The binder covers one face of a bacterial cold-shock protein, where β-strands display a patch of aromatic side chains bordered by lysines and acidic residues. The binder is an antibody Fv. Its heavy- and light-chain residues carry the prefixes H: and L:, target residues carry none, and numbering runs sequentially along each chain rather than by an antibody scheme. All structures and binding effects here are computed predictions, not measurements.

Target: MAERETGTVKWFNAGKGYGFIERDNGEGDVFVHYSAINGAGFKTLDEGQRVEFDVVESDKGPQAQDVEALGESVTSFSTGPEDSEEIFSDDTDSVF

Starting design, our initial lead: VH: EVQLQQSGAELVRPGALVKLSCKASGFTVANYFIHWVKQRPEQGLELIGWIHPKYGTIIYDPKFQDKASITADTSSNTAYLQLSSLTSEDTAVYYCARGGKASLDYWGQGTTLTVSS VL: DIKMTQSPSSMSASLGESVTITCKASRDLFSGVSWYQQKPWKSPKTLIYYADELEDGVPSRFSGSGSGQDYSLTISSLESDDTATYYCLQASYTPYTFGSGTKLELK

The predicted pose of the binder on its target:
Amino acid sequence: MAERETGTVKWFNAGKGYGFIERDNGEGDVFVHYSAINGAGFKTLDEGQRVEFDVVESDKGPQAQDVEALGESVTSFSTGPEDSEEIFSDDTDSVF
Amino acid sequence: EVQLQQSGAELVRPGALVKLSCKASGFTVANYFIHWVKQRPEQGLELIGWIHPKYGTIIYDPKFQDKASITADTSSNTAYLQLSSLTSEDTAVYYCARGGKASLDYWGQGTTLTVSS
Amino acid sequence: DIKMTQSPSSMSASLGESVTITCKASRDLFSGVSWYQQKPWKSPKTLIYYADELEDGVPSRFSGSGSGQDYSLTISSLESDDTATYYCLQASYTPYTFGSGTKLELK
């Protein structure tokens, strides 16, 4: 599985459907298109919003993929690793 | 009304350290990028760097990495620019500005710093 | 770092004329460009954001255009109040980079 990055939305032009994320790892900025944003409805990002994403290389430079908004409290979202423990306990129920 | 009120003019000696302030009103500084910009007449506008106080991210133009320190105090709604090891090249007007929409949408009035022996 | 080449460095024009100021970037900016007007002894004032969007309260005789590496500010029907220095800024890639400025004087 590709390593997920985190970053902060620098700006997102909702009218044109794209923007830029500053990457936490110091590797510079990454372009984000609205089609790469996870979620329903009108896909947009707020300036300053924390996000998690994959980075793919393209002819026009790095691009964000599978972009997901993070809450203001990073600790709440970090419960993601805890999900695997809960899943393992229920793995066989539906097979009986 | 969005405003950025900067501290008053400074006259300092070479080698000194100075801390400039930028107090926001009409918005919460923690929720925005706050930029610092240097202007010398001969060189136009230069970005020094910026901070996002909520996330603690601070970015400097490499030219200012060893010169500037940007901080913020969210309880006083104020951003700061500290400049060290001052020389005559640091004589300039310094602006703070709020970031938004790929631009700097509100500017402080500027603080004149004069470094003179 | 992104190089912003702004031209011309200065210009003179008459009331009612139209002028265009250009900024060329060293790489594609995806319209992450803004334009500023600065009068002597004053802070810069934002005119245009996102390359072509007019800031609230700015007269419609100001317009921005461009894409990719090439961006411009056009001021139509020049008025005496337009005497100022104009700057572009790229905000797509850190660190943000200003153009060198264009001083506009009315004859």
């Amino acid at each position: 599985m590709a390593e997920r990055e985190t970053g902060t939305v620098k700006w997102f032009n909702a009218g044109k459907g794209y923007g830029f994320i500053e990457r936490d790892n110091g590797e510079g900025d990454v372009f984000v298109h609205y089609s790469a944003i996870n979620g329903a409805g009108f896909k947009t990002l707020d300036e300053g919003q924390r996000v998690e994403f994959d980075v793919v290389e393209s002819d026009k430079g790095p691009q964000a993929q599978d972009v997901e908004a993070l809450g203001e409290s990073v600790t709440s979202f970090s419960t993601g690793p805890e999900d695997s423990e809960e899943i393992f306990s229920d793995d066989t129920d539906s097979v009986f | 009304e969005v405003q950025l009120q900067q501290s008053g003019a400074e006259l300092v000696r070479p080698g000194a350290l100075v801390k400039l302030s930028c107090k926001a009103s009409g918005f919460t500084v923690a929720n925005y990028f706050i930029h610092w910009v240097k202007q010398r007449p001969e060189q136009g506008l230069e970005l020094i760097g910026w901070i996002h106080p909520k996330y603690g991210t601070i970015i400097y133009d490499p030219k200012f990495q060893d010169k500037a320190s940007i901080t913020a105090d969210t309880s006083s709604n104020t951003a700061y620019l500290q400049l060290s090891s001052l020389t005559s090249e640091d004589t300039a007007v310094y602006y703070c500005a709020r970031g938004g929409k790929a631009s700097l949408d509100y500017w402080g009035q500027g603080t004149t710093l004069t470094v003179s022996s | 770092d992104i190089k912003m080449t702004q031209s011309p460095s200065s210009m003179s024009a008459s009331l009612g004329e139209s002028v265009t100021i250009t900024c060329k970037a060293s790489r594609d900016l995806f319209s992450g460009v803004s334009w500023y007007q600065q009068k002597p002894w004053k802070s810069p004032k934002t005119l245009i954001y996102y390359a072509d969007e007019l800031e609230d309260g700015v007269p419609s005789r100001f317009s921005g255009s461009g894409s990719g590496q090439d961006y411009s500010l056009t001021i139509s029907s020049l008025e005496s109040d337009d005497t100022a220095t104009y700057y572009c800024l790229q905000a797509s890639y850190t660190p943000y980079t200003f153009g060198s400025g264009t001083k506009l004087e009315l004859k």

## Variant 1: H:F33V + L:G32F

H:Phe33, in CDR-H1, rests against Thr8, Lys10 and Gly48, while L:Gly32, in CDR-L1, only grazes Trp11. The variant shows greatly reduced predicted binding. No reliable bound arrangement emerges. Valine may leave a gap, or phenylalanine may crowd Trp11; the pair cannot tell us which.

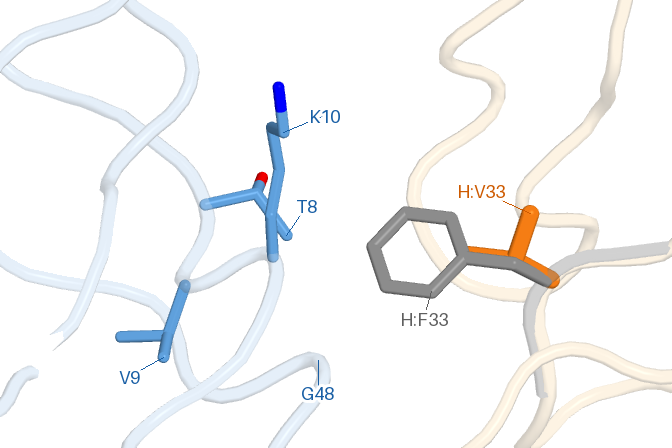
H:F33V near target Thr8, Lys10 and Gly48, with the old side chain gray, the new one orange and target residues blue. These views use one predicted model apiece and draw its polar contacts as dashes; some don't hold up in repeat predictions, and the text doesn't count them.

## Variant 2: H:G100R

H:Gly100, in CDR-H3, makes only glancing contact with the target's loop residue Glu47. When you put H:G100R into the binder, predicted affinity rises, and this becomes the current lead. Arginine scarcely touches Glu47 either, so contacts do not explain the gain. Longer-range attraction to this acidic target is one possibility.

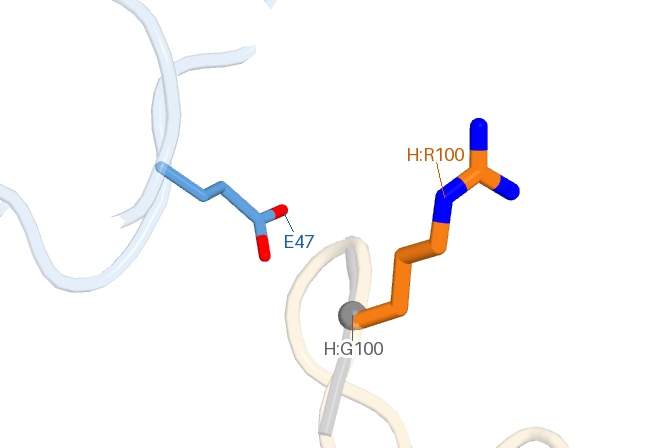
H:G100R beside target Glu47.

## Variant 3: H:K101P + L:S92V

H:Lys101 hydrogen-bonds to Glu47 through its backbone. L:Ser92, in CDR-L3, does likewise with Lys10 and also lies against Phe20. In the modelled complex, the variant binds far less favorably than the current lead. Its placement is uncertain. Proline lacks an amide hydrogen and restricts the backbone, which could disrupt the Glu47 bond, but valine may also contribute.

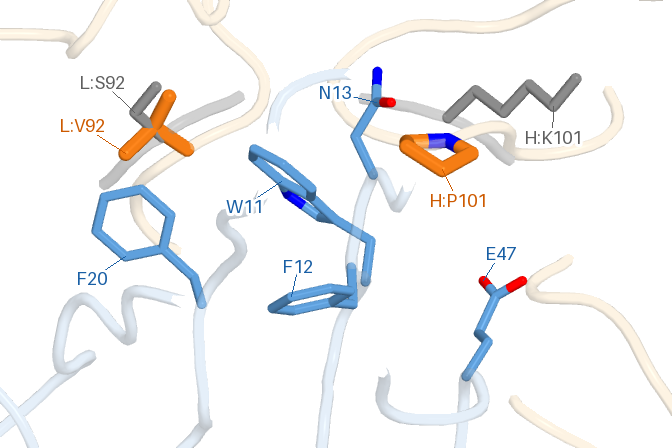
L:S92V and H:K101P with target Trp11, Phe20 and Glu47.

## Variant 4: H:Y55F + L:T94L

H:Tyr55, in CDR-H2, contacts Thr8, Gly48 and Arg50 and hydrogen-bonds to the Gly48 backbone. L:Thr94, in CDR-L3, hydrogen-bonds to Lys10 and Asp29. The variant is predicted to bind much worse.

The binder shifts: H:Phe55 keeps only Thr8 and Arg50, and L:Leu94 meets Gly28. Each edit removes a hydroxyl from a polar setting, a likely cost that new bonds elsewhere, to Glu22 and Lys60, do not seem to repay.

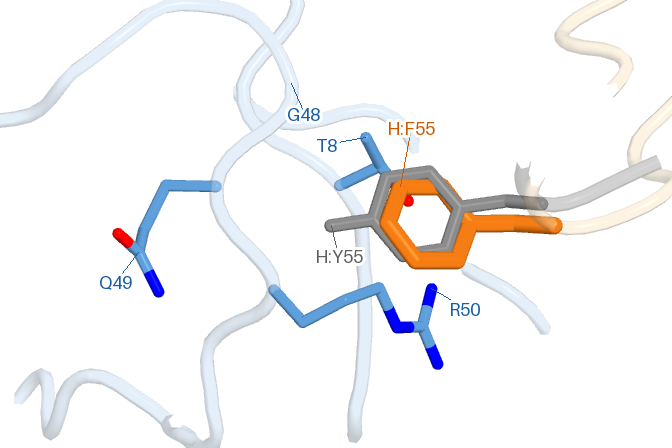
H:Y55F among target Thr8, Gly48, Gln49 and Arg50.

## Variant 5: H:A102D + L:Y93V

H:Ala102 sits against Trp11, and L:Tyr93 against Phe20. The variant shows sharply reduced binding in the prediction. The model finds no dependable way to seat it. Burying a carboxylate against tryptophan and stripping an aromatic partner from Phe20 are both plausible penalties.

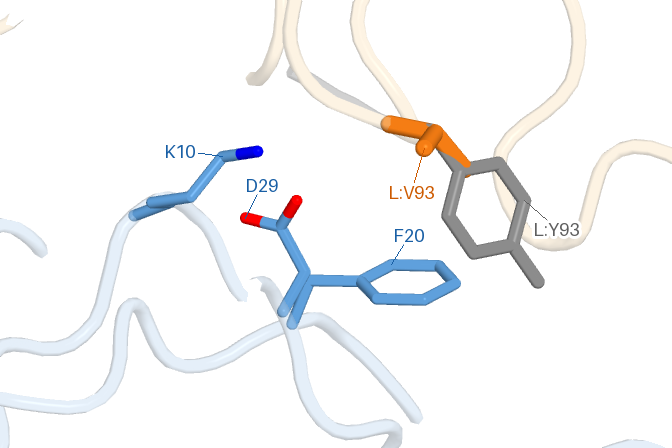
L:Y93V near target Lys10, Phe20 and Asp29.

## Variant 6: L:G32D

L:Gly32 lies at the edge of Trp11, just brushing it. When you put L:G32D into the binder, predicted affinity falls steeply. The bound geometry is unresolved. With the earlier phenylalanine variant, this suggests that the site may have little room for a side chain.

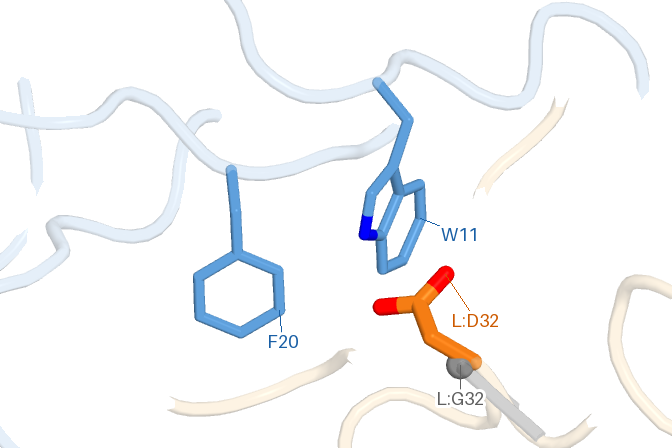
L:G32D near target Trp11 and Phe20.

## Variant 7: L:T94S + L:Y96D

L:Thr94 hydrogen-bonds to Lys10 and Asp29, and L:Tyr96 leans on Lys10. In the computed complex, the variant binds more favorably than the current lead, so both edits carry forward.

L:Asp96 forms a salt bridge with Lys10, while L:Ser94 keeps threonine's bonds and adds one to Glu22. The backbone bond to Lys10 passes from L:Ser92 to L:Ala91, and the L:Asp52 salt bridge to Lys16 disappears. A richer polar network around Lys10 probably explains the gain, though neither edit can be credited alone.

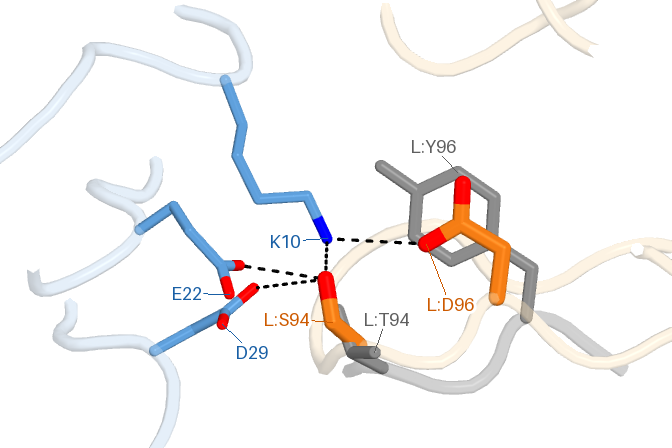
L:T94S and L:Y96D with target Lys10, Glu22 and Asp29.

## Variant 8: H:I59H + L:S31E

H:Ile59 touches Glu22, and L:Ser31 barely reaches Tyr18. The variant is expected to bind about equally, and the current lead stays. H:His59 hydrogen-bonds to Glu22 and L:Glu31 pairs with Lys16, but L:Ser94 loses its Glu22 bond. One bond may simply replace another, and exposed salt bridges often add little because water competes for both charges.

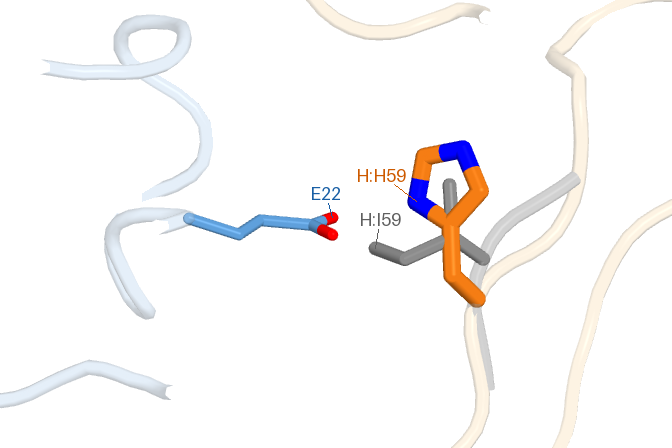
H:I59H beside target Glu22.

## Variant 9: L:F30Y

L:Phe30 nestles among Tyr18, Phe20, Phe31 and Lys60, with a backbone hydrogen bond to Tyr18. The variant shows reduced predicted binding. Tyrosine retains that bond and the aromatic contacts but loses Lys60. The site appears to fit a plain phenyl ring closely, with no reward for an added hydroxyl.

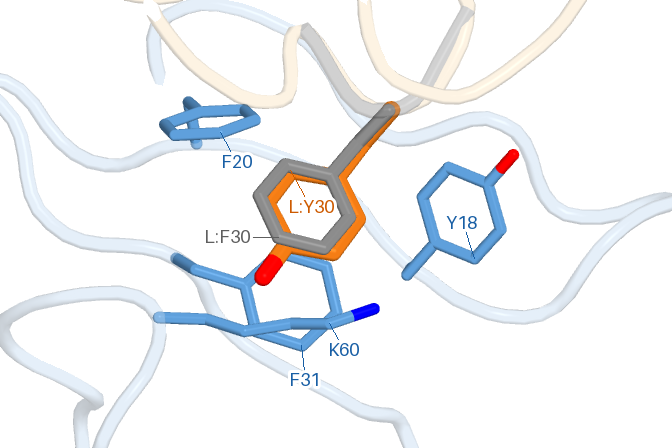
L:F30Y among target Tyr18, Phe20, Phe31 and Lys60.

## Variant 10: H:F33H + L:F30L

In the current lead, H:Phe33 covers Lys10, Glu47 and Gly48, and L:Phe30 spans the aromatic patch and Lys60. When you put both edits into the binder, modelled affinity drops greatly.

The binder moves, and H:His33 only skims its neighbors. L:Leu30 keeps the aromatics but loses Lys60, whose salt bridge with L:Asp28 also breaks. Smaller side chains probably loosen the packing at both sites.

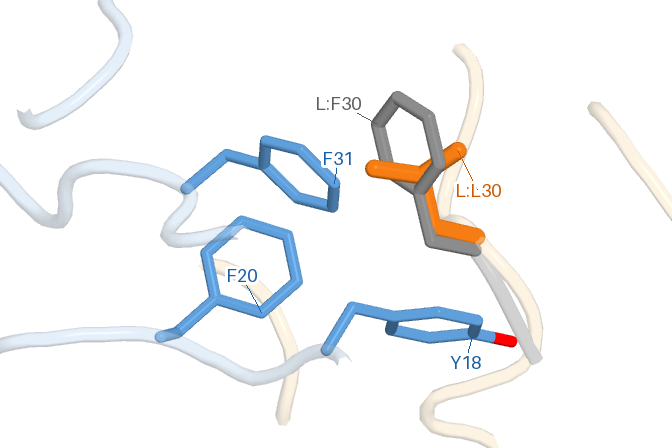
L:F30L with target Tyr18, Phe20 and Phe31.

## Variant 11: L:G32A

This edit adds just a methyl group where L:Gly32 grazes Trp11. In the modelled complex, the variant binds far less favorably than the current lead.

L:Ala32 now presses on Trp11, and H:Lys101 gains contact with Asp90, so lost contacts are not the explanation. Since phenylalanine, aspartate and alanine variants all fare badly, glycine may be needed for close approach or for a backbone conformation that other residues resist.

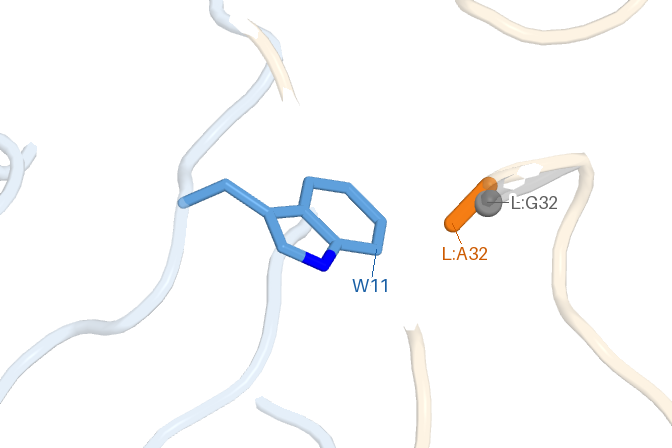
L:G32A beside target Trp11.

## Variant 12: H:Y55D + L:Y93T

H:Tyr55 now lies across Gly48, Gln49 and Arg50, and L:Tyr93 across Phe20 and Asp29. The variant is predicted to bind worse.

H:Asp55 hydrogen-bonds to Thr8 and touches Arg50 without forming a salt bridge, while L:Thr93 leaves Phe20. The binder slides, bringing L:Asp96 near the like-charged Asp29 and breaking the bond from L:Ser94 to Lys10. Short polar side chains seem unable to replace this pair of broad rings.

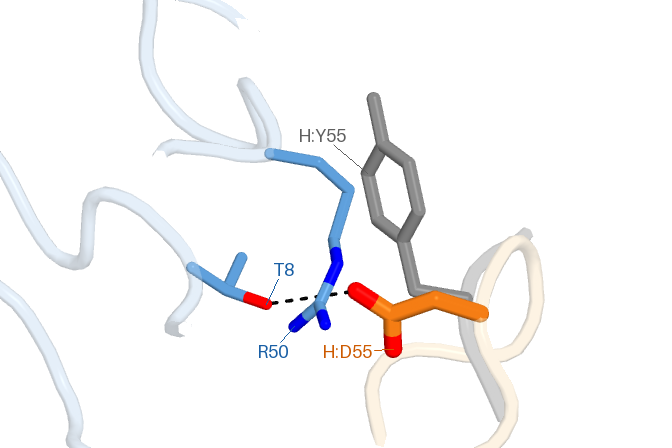
H:Y55D with target Thr8 and Arg50.

## Variant 13: H:Y55S + L:F30V

H:Tyr55 covers Gly48 through Arg50, and L:Phe30 meets the aromatic patch and Lys60. The variant shows much weaker computed binding.

H:Ser55 touches only Thr8, which also gains a bond from H:Thr57. L:Val30 keeps the aromatics, but its Lys60 contact and the L:Asp28 salt bridge vanish. Every replacement tried for L:Phe30 loses Lys60, suggesting that this reach matters, although the missing tyrosine may cost as much here.

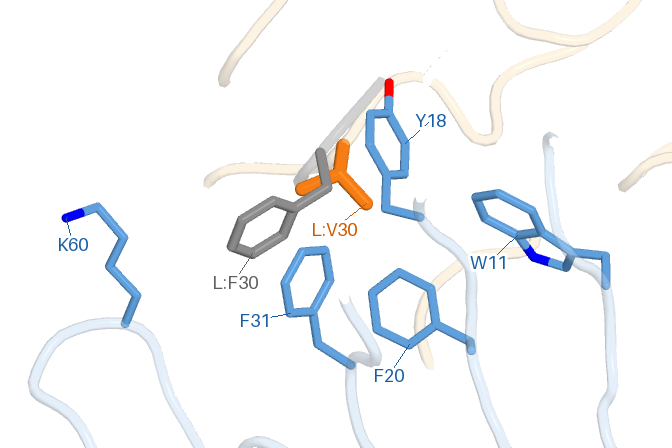
L:F30V with target Tyr18, Phe20, Phe31 and Lys60.

## Variant 14: L:A91L + L:D96Y

The backbone of L:Ala91 hydrogen-bonds to Lys10 and Trp11, and L:Asp96 pairs with Lys10. When you put both edits into the binder, predicted affinity holds, and the current lead is kept.

The binder settles differently, with L:Leu91 bonding only to Trp11. The restored L:Tyr96 contacts Lys10 and hydrogen-bonds to Glu22 and Asp29, while H:Trp50 also reaches Lys10. These gains may offset the lost bonds to Lys10, so the salt bridge seems to be just one workable arrangement.

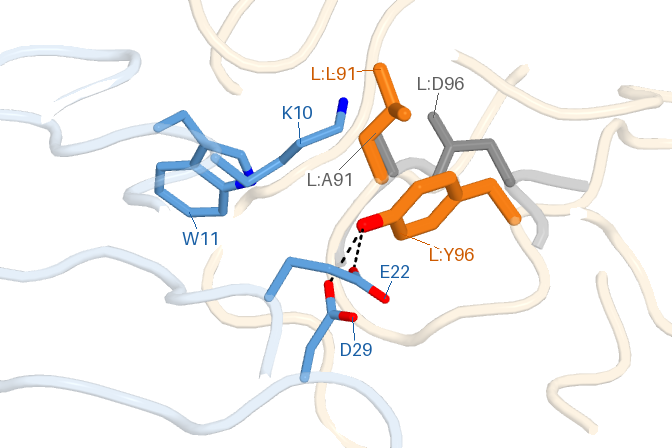
L:D96Y and L:A91L with target Lys10, Trp11, Glu22 and Asp29.

## Variant 15: L:A91M + L:S92T

L:Ala91 holds Lys10 and Trp11 through backbone bonds, and L:Ser92 rests on Phe20. In the computed complex, the variant binds more favorably and becomes the current lead.

L:Met91 preserves both bonds. L:Thr92 contacts Trp11 as well as Phe20 and regains the backbone bond to Lys10, although L:Ser94 loses its side-chain bond to Asp29. Threonine's methyl may fill space by the rings, but the earlier variant with similarly shaped valine fared badly, and methionine's share is unknown.

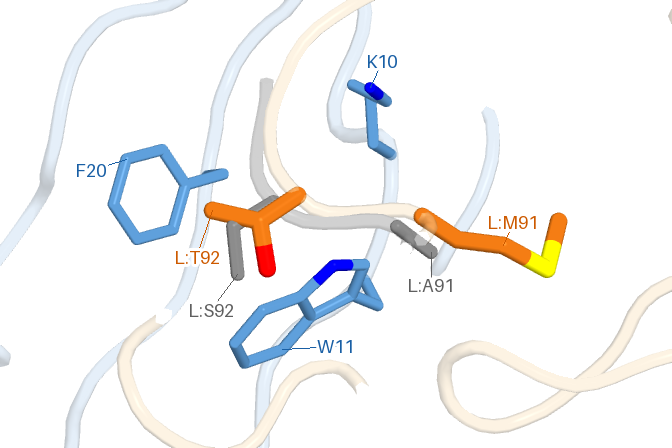
L:S92T and L:A91M with target Lys10, Trp11 and Phe20.

## Variant 16: L:S94A

L:Ser94 hydrogen-bonds to Lys10 and Glu22 through its side chain and to Asp29 through its backbone. The variant is expected to bind worse. Only the backbone bond survives, the binder shifts, and L:Tyr93 leaves Asp29. Because the edit removes only a hydroxyl, it points to that group as a link between the target's opposite charges.

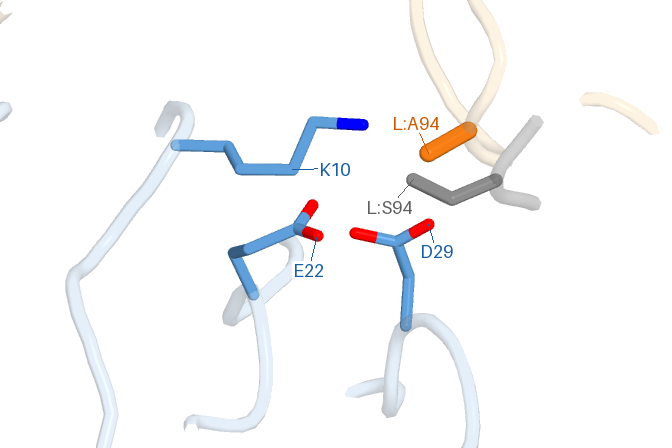
L:S94A with target Lys10, Glu22 and Asp29.

## Variant 17: H:I59L

H:Ile59 rests against Glu22. The variant shows essentially unchanged predicted binding, and the current lead stands. Leucine makes the same contact, so side-chain shape appears to matter little here, consistent with the earlier histidine variant.

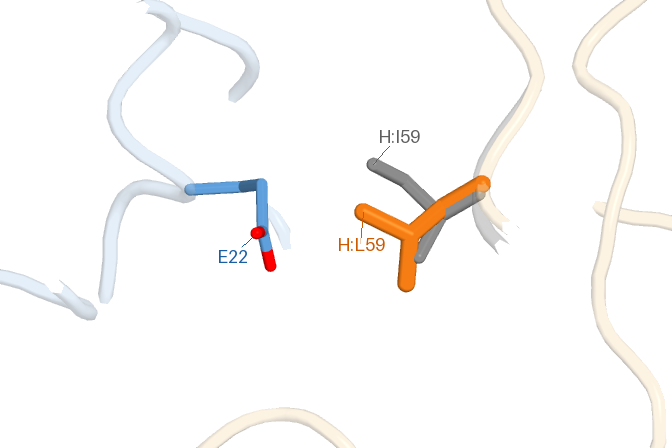
H:I59L beside target Glu22.

## What the target wants

The best design is variant 15, which carries H:G100R + L:A91M + L:S92T + L:T94S + L:Y96D. It is predicted, with a confidently modelled interface, to bind far better than the start.

Final design: VH: EVQLQQSGAELVRPGALVKLSCKASGFTVANYFIHWVKQRPEQGLELIGWIHPKYGTIIYDPKFQDKASITADTSSNTAYLQLSSLTSEDTAVYYCARGRKASLDYWGQGTTLTVSS VL: DIKMTQSPSSMSASLGESVTITCKASRDLFSGVSWYQQKPWKSPKTLIYYADELEDGVPSRFSGSGSGQDYSLTISSLESDDTATYYCLQMTYSPDTFGSGTKLELK

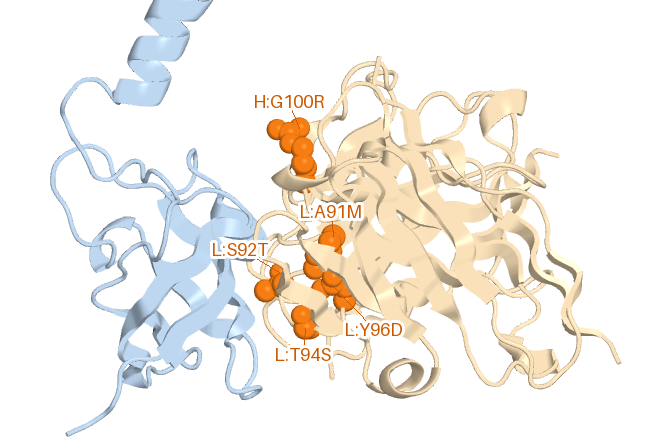
The final complex, with the target pale blue, the binder pale orange and side chains that differ from the start as orange spheres.

On the aromatic patch of Trp11, Tyr18, Phe20 and Phe31, the predictions favor a close fit, with L:Phe30 reaching Lys60 and glycine at L:32. Paired edits also support keeping L:Tyr93 against Phe20 and H:Ala102 against Trp11, along with H:Phe33 and H:Tyr55 around Gly48.

At Lys10, Glu22 and Asp29, the predictions favor a polar network from CDR-L3: backbone bonds from L:Met91 and L:Thr92, a small hydroxyl side chain at L:94, and aspartate at L:96, though tyrosine serves there alongside L:Leu91. Arginine is favored over glycine at H:100 for reasons the contacts leave open, and H:59 is permissive.

The predictions argue against any side chain at L:32, shrinking the interface aromatics, adding a hydroxyl to L:Phe30 or removing the one at L:94. Extra contacts alone are no guarantee of better predicted binding.